# Editing a nanobody against a Pseudaeromonas SecY-interacting protein

Target, the SecY-interacting protein from Pseudaeromonas: MSDQVVSALSAFFERWLRYQSSRLLPLRVALDPDWVSPCLHGPVVDGQQCWRPTLRQAPGSMANLESALNTRFHPAVAAFYGHWFSQPLQASFKGLSLTLLQPWNEADYERLQENLLAHWLMQRRLKLPESHFLATTRRDDRVISLDNLSGAVQLEQLGVGCVAVLATDLATFLNRLEPLVAPVPGEVGD

Starting nanobody, numbered sequentially along the chain: QVQLQESGGGSVQAGGSLRLSCVASGSTLGINVMDWYRQAPGKQRELVAGITFLGRTNYGDFVKGRFTISRDNAKNTVYLQMDSLKPEDTAVYYCAAIRMYSSRHERLYWGHGTQVTVSS

Modelled complex:
């Protein structure tokens, strides 16, 4: 199960990179010396540096969050967030535009964990099923999330819950993702 | 969209106290971080205090225990209690918010600001 998610995500990274390359879109980010990443490579040119999705040396864990909440997360969560560093990836699922979240560096992984915890506690407070966000959409009140119990990937409206099931599991969802064009350097992404 | 409205600013004598409030409205579910920033004329905007949905706080070095940030998640409101005010605290104070689902460099939501003036 976790191997299937890791494999599907790796395959999506490859499709995404090929798509950008076929559009002659260089993957660069503006230099921020206070926010470096293992993804960065090559020389700094005109205040920018090249990047690519990069495998972590050691997989990240969700065990601290599980212990704090006295619960178990669906194993797809750690499989999704714990293996790579990357910029967010622009994609679509059957015409629905989305931005797939990934951590940029170790500090960003910790920030995402804190936000996953906040989302979990928000769901509990609202008496909604617990879920883990995976991607943003163009609507501020809608995210793509993983249902913790079933592992289904769903379109979630904040404060309401699941409004559509997109796939029965995360590997299936990732295998069906289509790449979209990455933002150019210096642009603020939605 | 999220709208932020600050209140509680005004004029006080040095050594006095003020309590600022910021109320969030609109699509407020999913707001994690709420911050106070300030900007004095001719200076860069600087972080005063921040608080997460879970209640973890941080403060700018210049605060030195004089200010306390707190939050009421049920009212979508963040507060800044400012004690032992000094003339150098004179600035426009801005509320800011960050969603749970953003990357680090994504757009902050900003309020319009409230003036704090501390006379010697």
């Amino acid at each position: 199960m976790s191997d299937q998610v890791v494999s599907a995500l790796s395959a999506f990274f490859e499709r995404w990179l090929r798509y950008q390359s076929s559009r002659l879109l260089p993957l660069r980010v503006a230099l921020d010396p206070d926010w470096v990443s293992p993804c960065l490579h090559g020389p700094v040119v005109d205040g920018q540096q090249c990047w690519r999705p990069t495998l972590r040396q050691a997989p990240g864990s969700m065990a601290n969050l599980e212990s704090a909440l006295n619960t178990r997360f669906h194993p797809a969560v750690a499989a999704f967030y714990g293996h790579w560093f990357s910029q967010p990836l622009q994609a679509s699922f059957k015409g629905l535009s989305l931005t797939l979240l990934q951590p940029w560096n170790e500090a960003d992984y910790e920030r995402l964990q804190e936000n996953l915890l906040a989302h979990w506690l928000m769901q509990r407070r609202l008496k909604l099923p617990e879920s883990h966000f995976l991607a943003t959409t163009r609507r501020d009140d809608r995210v793509i999330s993983l249902d913790n119990l079933s592992g289904a990937v769903q379109l979630e409206q904040l404060g309401v819950g699941c409004v559509a099931v997109l796939a029965t599991d995360l590997a299936t969802f990732l295998n069906r993702l289509e790449p979209l064009v990455a933002p150019v350097p210096g642009e603020v992404g939605d | 969209q999220v709208q932020l409205q600050e209140s509680g600013g005004g004029s006080v004598q040095a050594g006095g106290s003020l309590r600022l409030s910021c109320v969030a409205s609109g699509s407020t579910l999913g707001i994690n971080v709420m911050d106070w920033y300030r900007q004095a004329p001719g200076k860069q905007r600087e972080l005063v205090a921040g608080i997460t949905f879970l209640g973890r706080t941080n403060y700018g070095d210049f605060v030195k225990g004089r200010f306390t940030i707190s939050r009421d998640n049920a009212k979508n409101t963040v507060y800044l209690q400012m004690d032992s005010l000094k003339p150098e605290d004179t600035a426009v104070y801005y509320c800011a918010a960050i969603r749970m689902y953003s990357s680090r460099h994504e757009r902050l939501y900003w309020g319009h600001g409230t003036q704090v003036t501390v006379s010697s």

All structures and outcomes below reflect computed predictions of the interface, not laboratory measurements.

## Step 1: Leu29→Ala/Met100→Glu

With Leu29→Ala/Met100→Glu, binding was predicted to improve over the starting design. Binder Ala29 kept contact with target Leu158 but gave up Met122 and Leu126. Binder Glu100 left target Ala118 and His119 for Arg111 and added a side-chain hydrogen bond to Asn115, a polar setting that may suit a carboxylate. The pose shifted, moving binder Tyr101 off target His119 and Leu158 and onto Leu101. Neither edit was tested alone, and both were carried forward as the running best.

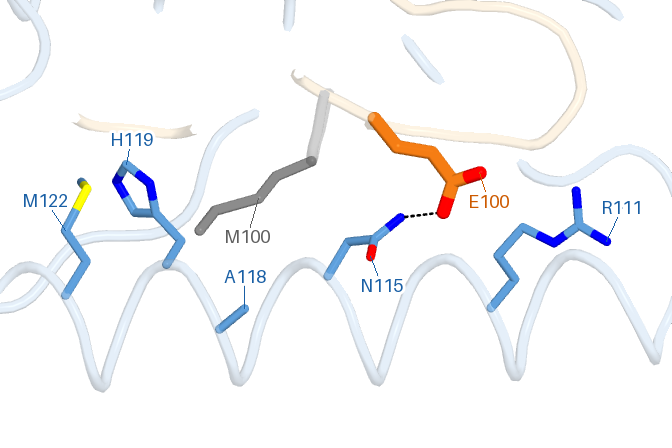
Met100→Glu beside target Arg111, Asn115, Ala118 and His119, with the old side chain in gray, the new one in orange and target residues in blue. Only one of the repeated predictions is pictured each time, with dashes for its possible hydrogen bonds; the text goes by what most predictions agree on, which may be fewer bonds.

## Step 2: Tyr101→Arg

For Tyr101→Arg, predicted binding deteriorated sharply relative to the running best. The arginine still lay against target Leu101, Phe133 and Thr136 but lost Val143, and binder Ser103 lost hydrogen bonds to target Trp35 and Asp108. This largely nonpolar patch probably accommodated an aromatic ring better than a charge. The tyrosine was retained.

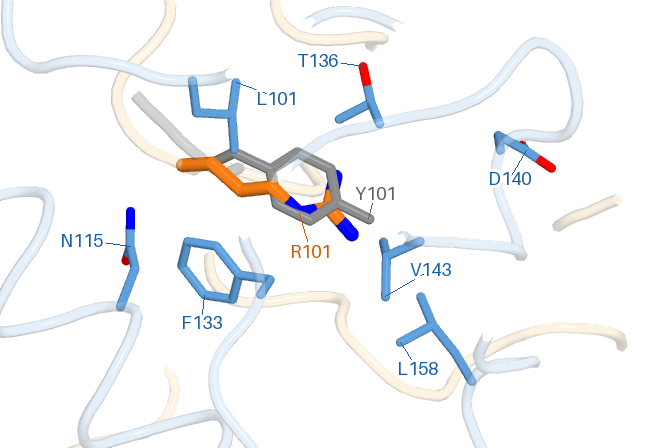
Tyr101→Arg among target Leu101, Phe133, Thr136 and Val143.

## Step 3: Leu54→Asn

Leu54→Asn seemed to diminish predicted affinity greatly and was discarded. The leucine, in CDR2, had rested against target Glu114 and Leu117. The variant could not be placed reliably on the target, so its contacts were unknown. Replacing a nonpolar side chain with an amide may have removed an important hydrophobic contact with the target helix.

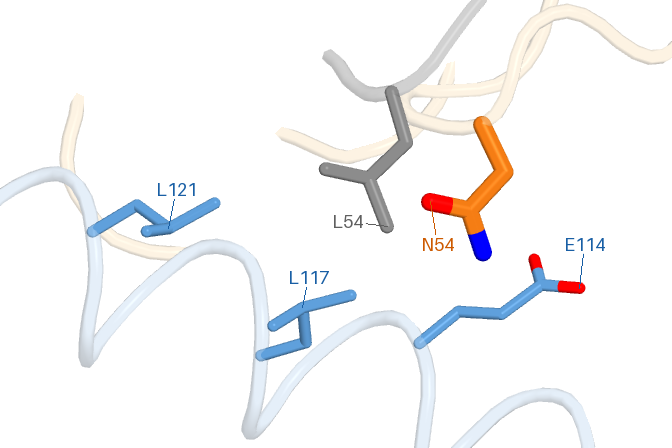
Leu54→Asn near target Glu114, Leu117 and Leu121.

## Step 4: Ala29→Ser/Arg99→Tyr/Glu100→Arg/Tyr101→Phe

With these four edits, binding was predicted to be severely compromised, and none was kept. Binder Ser29 still met target Leu158, but Tyr99 lost the salt bridge and hydrogen bond to target Asp140. Binder Arg100 moved from target Arg111 toward His119, possibly through charge repulsion. Binder Phe101 exchanged target Leu101 for Leu158 and lost its backbone hydrogen bond to Asn115. The decline could not be assigned to one edit.

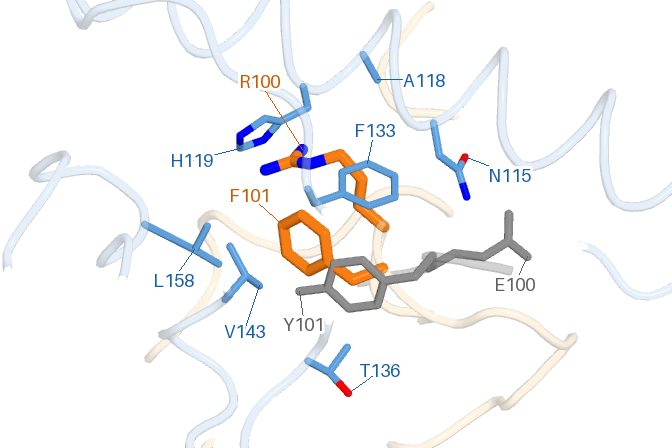
Tyr101→Phe and Glu100→Arg with target Asn115, His119, Phe133 and Val143.

## Step 5: Glu100→Asp

Relative to the running best, modelled binding deteriorated with Glu100→Asp. The aspartate formed a salt bridge with target Arg111 but lost the side-chain hydrogen bond and packing with target Asn115. Binder Asn32 and Tyr101 also lost their hydrogen bonds to that asparagine. Since the charge was unchanged, the longer reach of glutamate probably mattered, and Glu100 stayed.

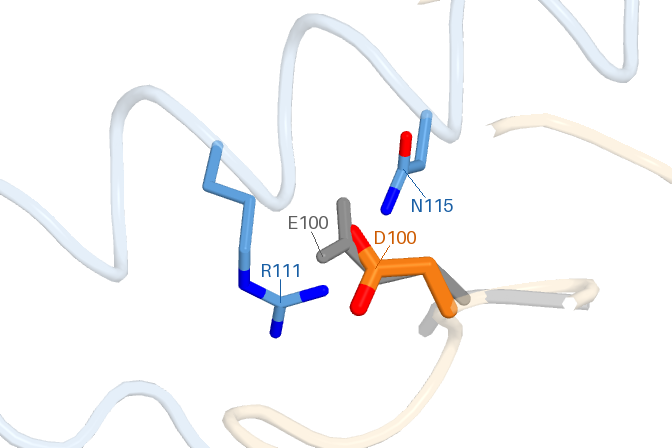
Glu100→Asp beside target Arg111 and Asn115.

## Step 6: His105→Val

His105→Val seemed to enhance predicted affinity and entered the running best. The valine kept contact with target Leu101 and Thr136, traded Thr99 for Pro88 and gave up the histidine's hydrogen bond to Thr136. Binder Phe53 also gained contact with target Met122. A better fit against the proline may have contributed, and the lost hydrogen bond appeared dispensable.

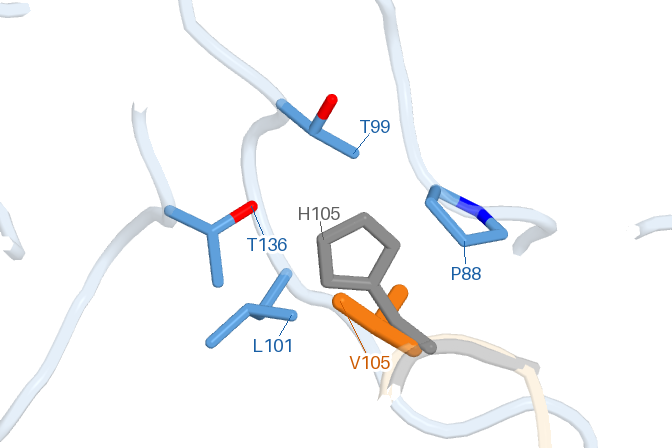
His105→Val among target Pro88, Thr99, Leu101 and Thr136.

## Step 7: Ser102→Thr/Val105→Glu

With Ser102→Thr/Val105→Glu, binding was predicted to be essentially untouched. Binder Thr102, like the serine, only grazed the target. Binder Glu105 recovered the earlier histidine's contacts, including the hydrogen bond to target Thr136, while binder Phe53 lost target Met122. Position 105 therefore did not appear to require a nonpolar residue, although the two edits could have offset each other. The pair was not adopted.

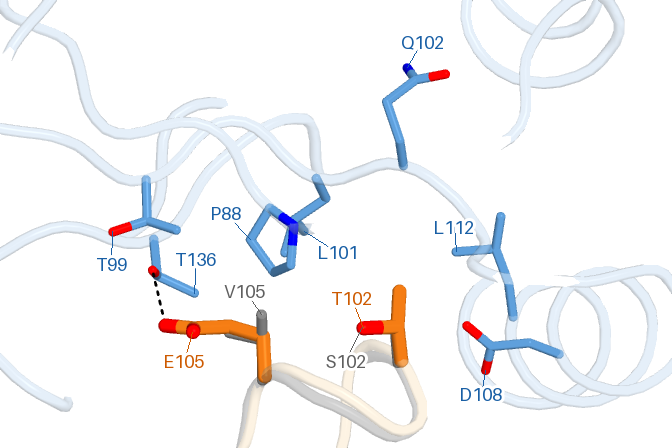
Val105→Glu and Ser102→Thr near target Thr99, Leu101, Asp108 and Thr136.

## Step 8: Gly30→Asn

For Gly30→Asn, computed binding fell below that of the running best, and the edit was dropped. The glycine, in CDR1, had made only marginal contact with target Met122 and Leu158. The asparagine lay against target His119 and Leu158 and hydrogen-bonded to the histidine, while binder Tyr109 lost its packing against target Asp140. These contacts did not clearly explain the decline.

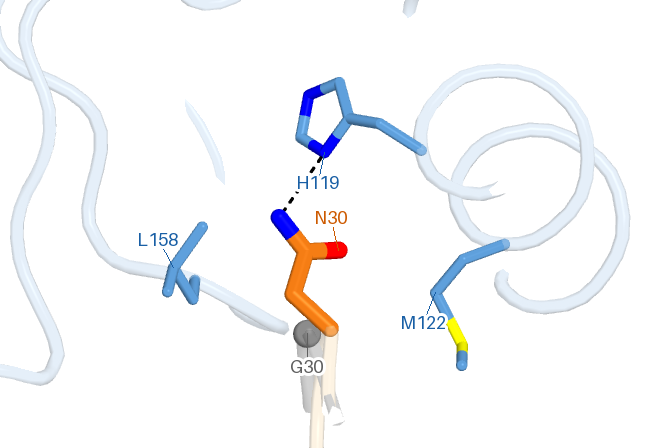
Gly30→Asn beside target His119, Met122 and Leu158.

## Step 9: Gly30→Glu

Gly30→Glu appeared to diminish predicted affinity. The glutamate hydrogen-bonded to target His119 and touched Met122 and Leu158, with no losses elsewhere, so the contacts again left the result unexplained. Together with the asparagine result, this suggested that glycine's small size or backbone freedom was worth more than added contacts. Binder Gly30 remained.

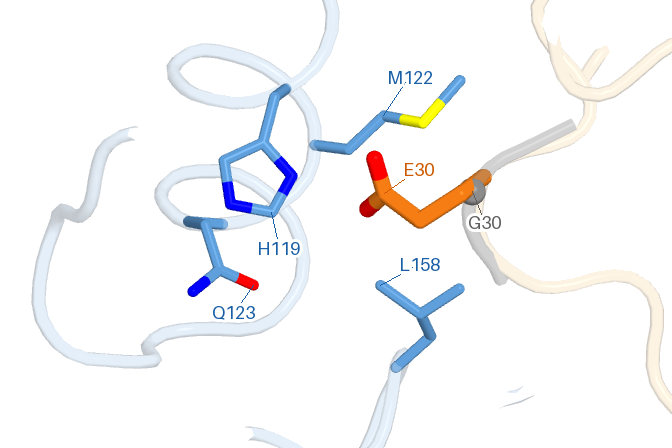
Gly30→Glu with target His119, Met122, Gln123 and Leu158.

## Step 10: Thr52→Ile/Tyr101→Asp

With Thr52→Ile/Tyr101→Asp, binding was expected to be far weaker, and the pair was rejected. No dependable binding arrangement emerged. Isoleucine lacks the hydroxyl for the hydrogen bond that binder Thr52 had made to target Glu114, and aspartate would bring a charge to the nonpolar patch that binder Tyr101 had covered. Either change could have contributed.

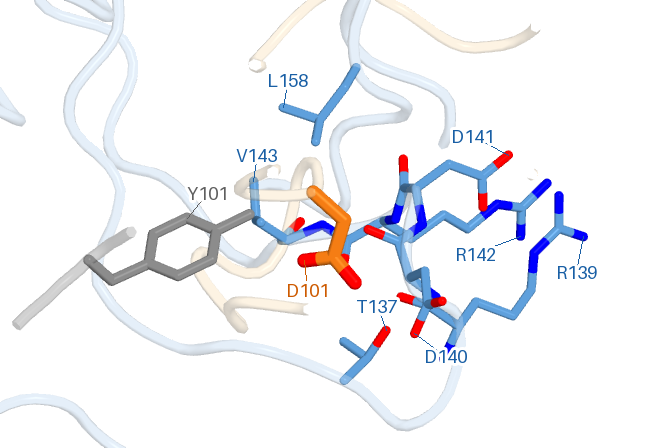
Tyr101→Asp, overlaid on the earlier design's pose, near target Asp140, Asp141, Val143 and Leu158.

## Step 11: Leu54→Tyr/Arg99→His/Ser103→Ile/Arg104→Ile

Against the running best, predicted binding deteriorated greatly with this set, which was not kept. The variant's position on the target was uncertain. Previously, binder Ser103 had hydrogen-bonded to target Trp35 and Asp108, which an isoleucine side chain cannot do. The contacts of binder Leu54 with target Leu117, Arg99 with target Asp140 and Arg104 with target Pro88 were also at risk, so no single cause could be identified.

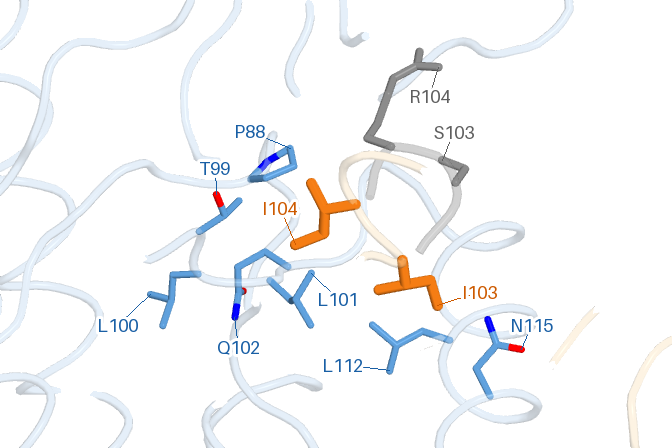
Ser103→Ile and Arg104→Ile, overlaid on the earlier design's pose, near target Pro88, Leu101, Gln102 and Leu112.

## Step 12: Phe53→Tyr/Asn58→Lys/Ser102→Thr/Arg107→Ile

These edits seemed to enhance computed affinity, and all four joined the running best. Binder Tyr53 preserved the ring's packing against target Ala118 and Met122 and added a hydrogen bond to Arg125. Binder Ile107 stayed against target Asp140 but lost the arginine's salt bridge there and its hydrogen bond to the target Thr137 backbone.

Binder position 58 made no lasting contact before or after, position 102 still touched only lightly, and Arg104 gained a hydrogen bond to target Gln87. The new tyrosine hydroxyl was a plausible contributor, but no variant isolated it.

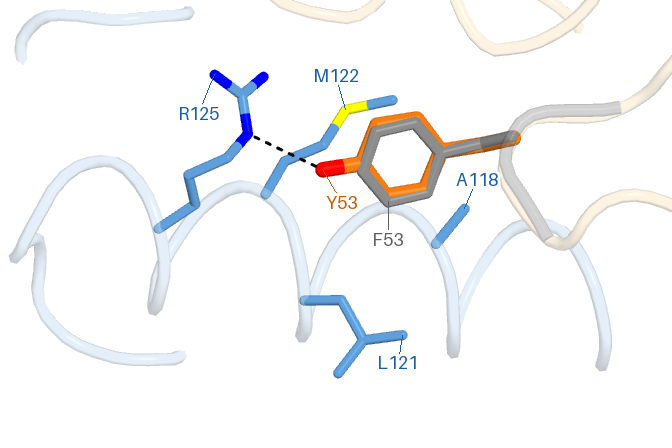
Phe53→Tyr beside target Ala118, Leu121, Met122 and Arg125.

## Step 13: Ile107→Leu

With Ile107→Leu, binding was predicted to remain about the same. Both side chains rested against target Asp140, suggesting that this contact was insensitive to where the side chain branched. The running best kept isoleucine.

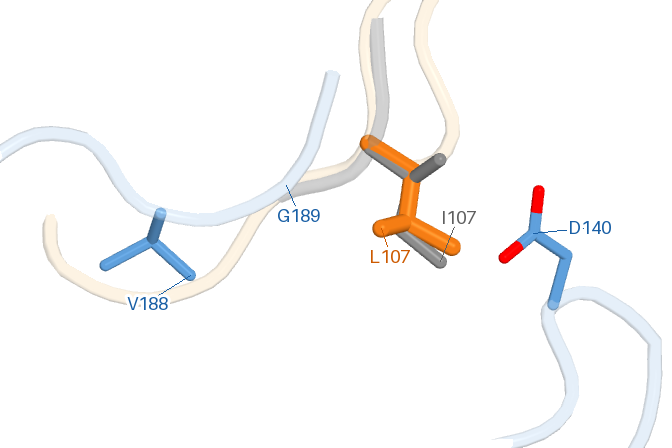
Ile107→Leu near target Asp140, Val188 and Gly189.

## Step 14: Gly30→Lys/Tyr53→His

For Gly30→Lys/Tyr53→His, modelled binding fell far below that of the running best, and both edits were discarded. Binder Lys30 reached target Phe133 and Leu158, but His53 only brushed target Ala118 and Arg125, without the tyrosine's hydrogen bond. Binder Thr52 and Leu54 also lost contact with target Glu114. A loosened CDR2 and another replacement of Gly30 may both have been costly.

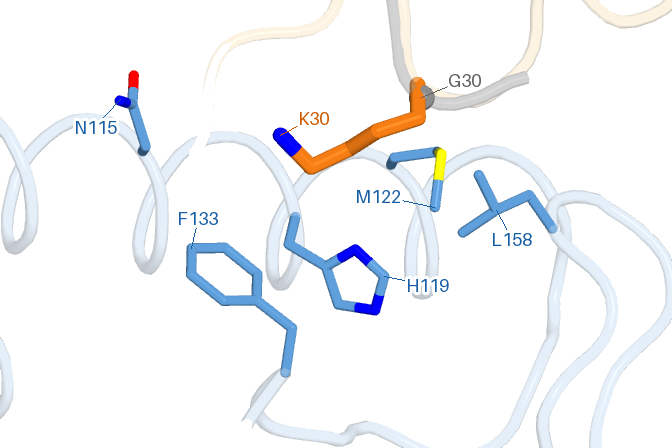
Gly30→Lys among target His119, Met122, Phe133 and Leu158.

## Step 15: Thr52→Ile/Tyr53→Arg

Thr52→Ile/Tyr53→Arg seemed to lower predicted affinity and was not adopted. Binder Ile52 lost the hydrogen bond to target Glu114. Binder Arg53 lost the tyrosine's contacts and placed a positive charge close to target Arg125, where repulsion was likely. A salt bridge gained between binder Arg99 and target Asp140 apparently did not compensate.

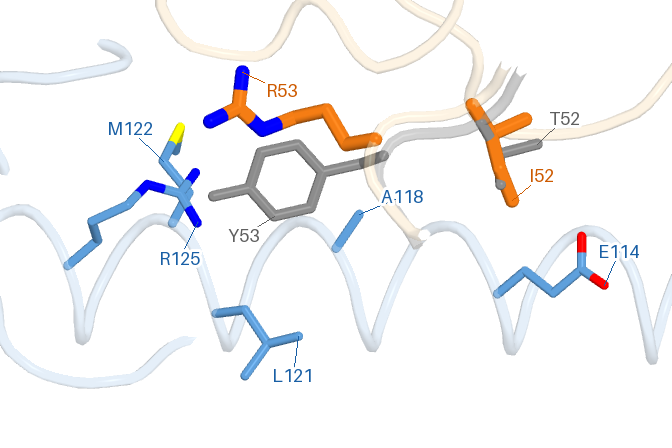
Tyr53→Arg and Thr52→Ile with target Glu114, Ala118, Met122 and Arg125.

## Step 16: Leu108→Val

With Leu108→Val, binding was expected to be largely unaffected. Neither side chain made persistent contact with the target, which probably explained the tolerance. Binder Leu108 was retained.

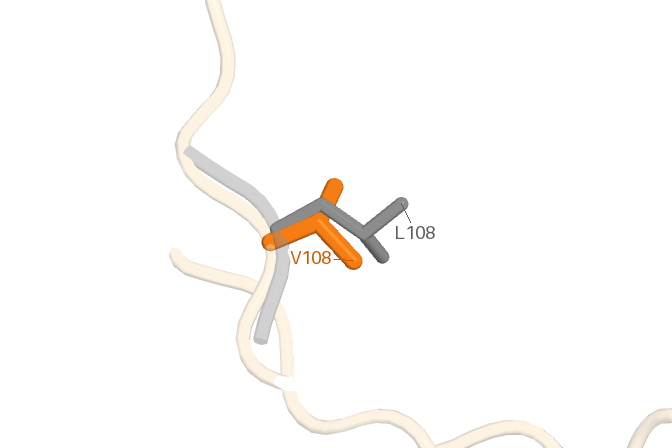
Leu108→Val, with no target residue close enough to be drawn.

## Step 17: Thr52→Val/Tyr53→His/Glu100→Gly/Thr102→Asn

Relative to the running best, predicted binding deteriorated with these edits, and none was carried forward. Binder Asn102 gained hydrogen bonds to target Asp108 and the Gln102 backbone. However, binder Val52 lost target Glu114, and His53 kept the hydrogen bond to target Arg125 without packing against Ala118 or Met122. Binder Gly100 lost the salt bridge to target Arg111, retaining only a backbone hydrogen bond to Asn115. The combined losses probably outweighed any gain.

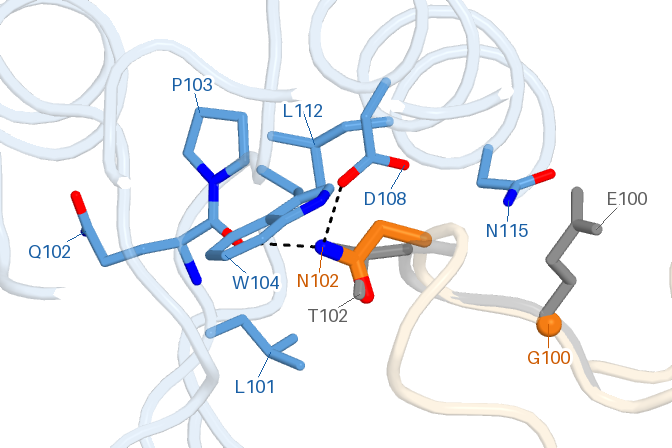
Thr102→Asn and Glu100→Gly near target Gln102, Asp108, Leu112 and Asn115.

## Step 18: Tyr53→Met/Tyr101→Lys/Arg104→Glu/Tyr109→Ala

This combination seemed to diminish modelled affinity severely and was rejected. No reliable pose was obtained. The edits removed binder side chains that had hydrogen-bonded to target Arg125, Gln87 and Asp140, and again put a charge at binder position 101. The result agreed with the earlier charged replacements there, although the effect of the lysine was not isolated.

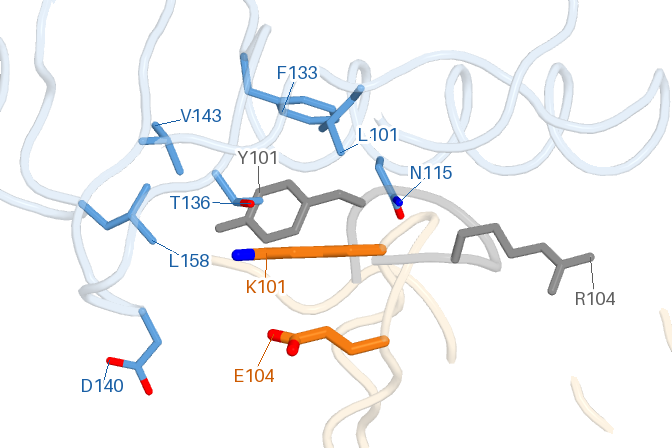
Tyr101→Lys and Arg104→Glu with target Leu101, Phe133, Thr136 and Val143.

## The resulting design and what the predictions favored

The best design overall came from step 12 and was predicted to bind far better than the start. It carried Leu29→Ala/Phe53→Tyr/Asn58→Lys/Met100→Glu/Ser102→Thr/His105→Val/Arg107→Ile, and its interface was modelled with confidence.

Final nanobody sequence: QVQLQESGGGSVQAGGSLRLSCVASGSTAGINVMDWYRQAPGKQRELVAGITYLGRTKYGDFVKGRFTISRDNAKNTVYLQMDSLKPEDTAVYYCAAIREYTSRVEILYWGHGTQVTVSS

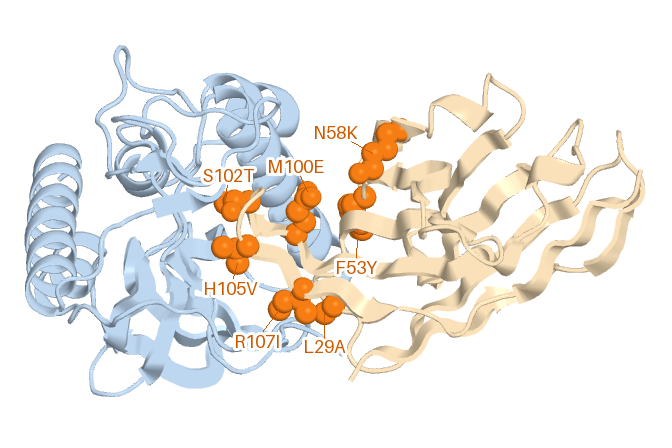
The whole final complex, with the target in pale blue, the binder in pale orange and the side chains that differ from the start as orange spheres.

In CDR3, the predictions favored glutamate at binder position 100, long enough to engage both target Arg111 and Asn115, with binder Asn32 of CDR1 also bonding to that asparagine. At position 101 they favored an uncharged aromatic residue, tyrosine, against target Leu101, Phe133, Thr136 and Val143. Around this core, binder Ser103 hydrogen-bonded to target Trp35 and Asp108, Arg104 to target Gln87, and Arg99 and Tyr109 to target Asp140, although these four were edited only in combinations. Valine was preferred to histidine at binder position 105.

In CDR2, the favored side chains matched the target helix from Glu114 to Arg125. Binder Leu54, the only one edited alone, supplied nonpolar contact with target Leu117. Binder Tyr53 offered a ring to target Ala118 and Met122 and a hydrogen bond to Arg125, while binder Thr52 and Arg56 met target Glu114 with a hydroxyl and a positive charge.

The predictions argued against a charge at binder position 101, asparagine at 54, shortening Glu100, replacing Gly30 and, less certainly, a positive charge at 53 or loss of the hydroxyl at 52. Conservative aliphatic exchanges at binder positions 107 and 108 made little difference.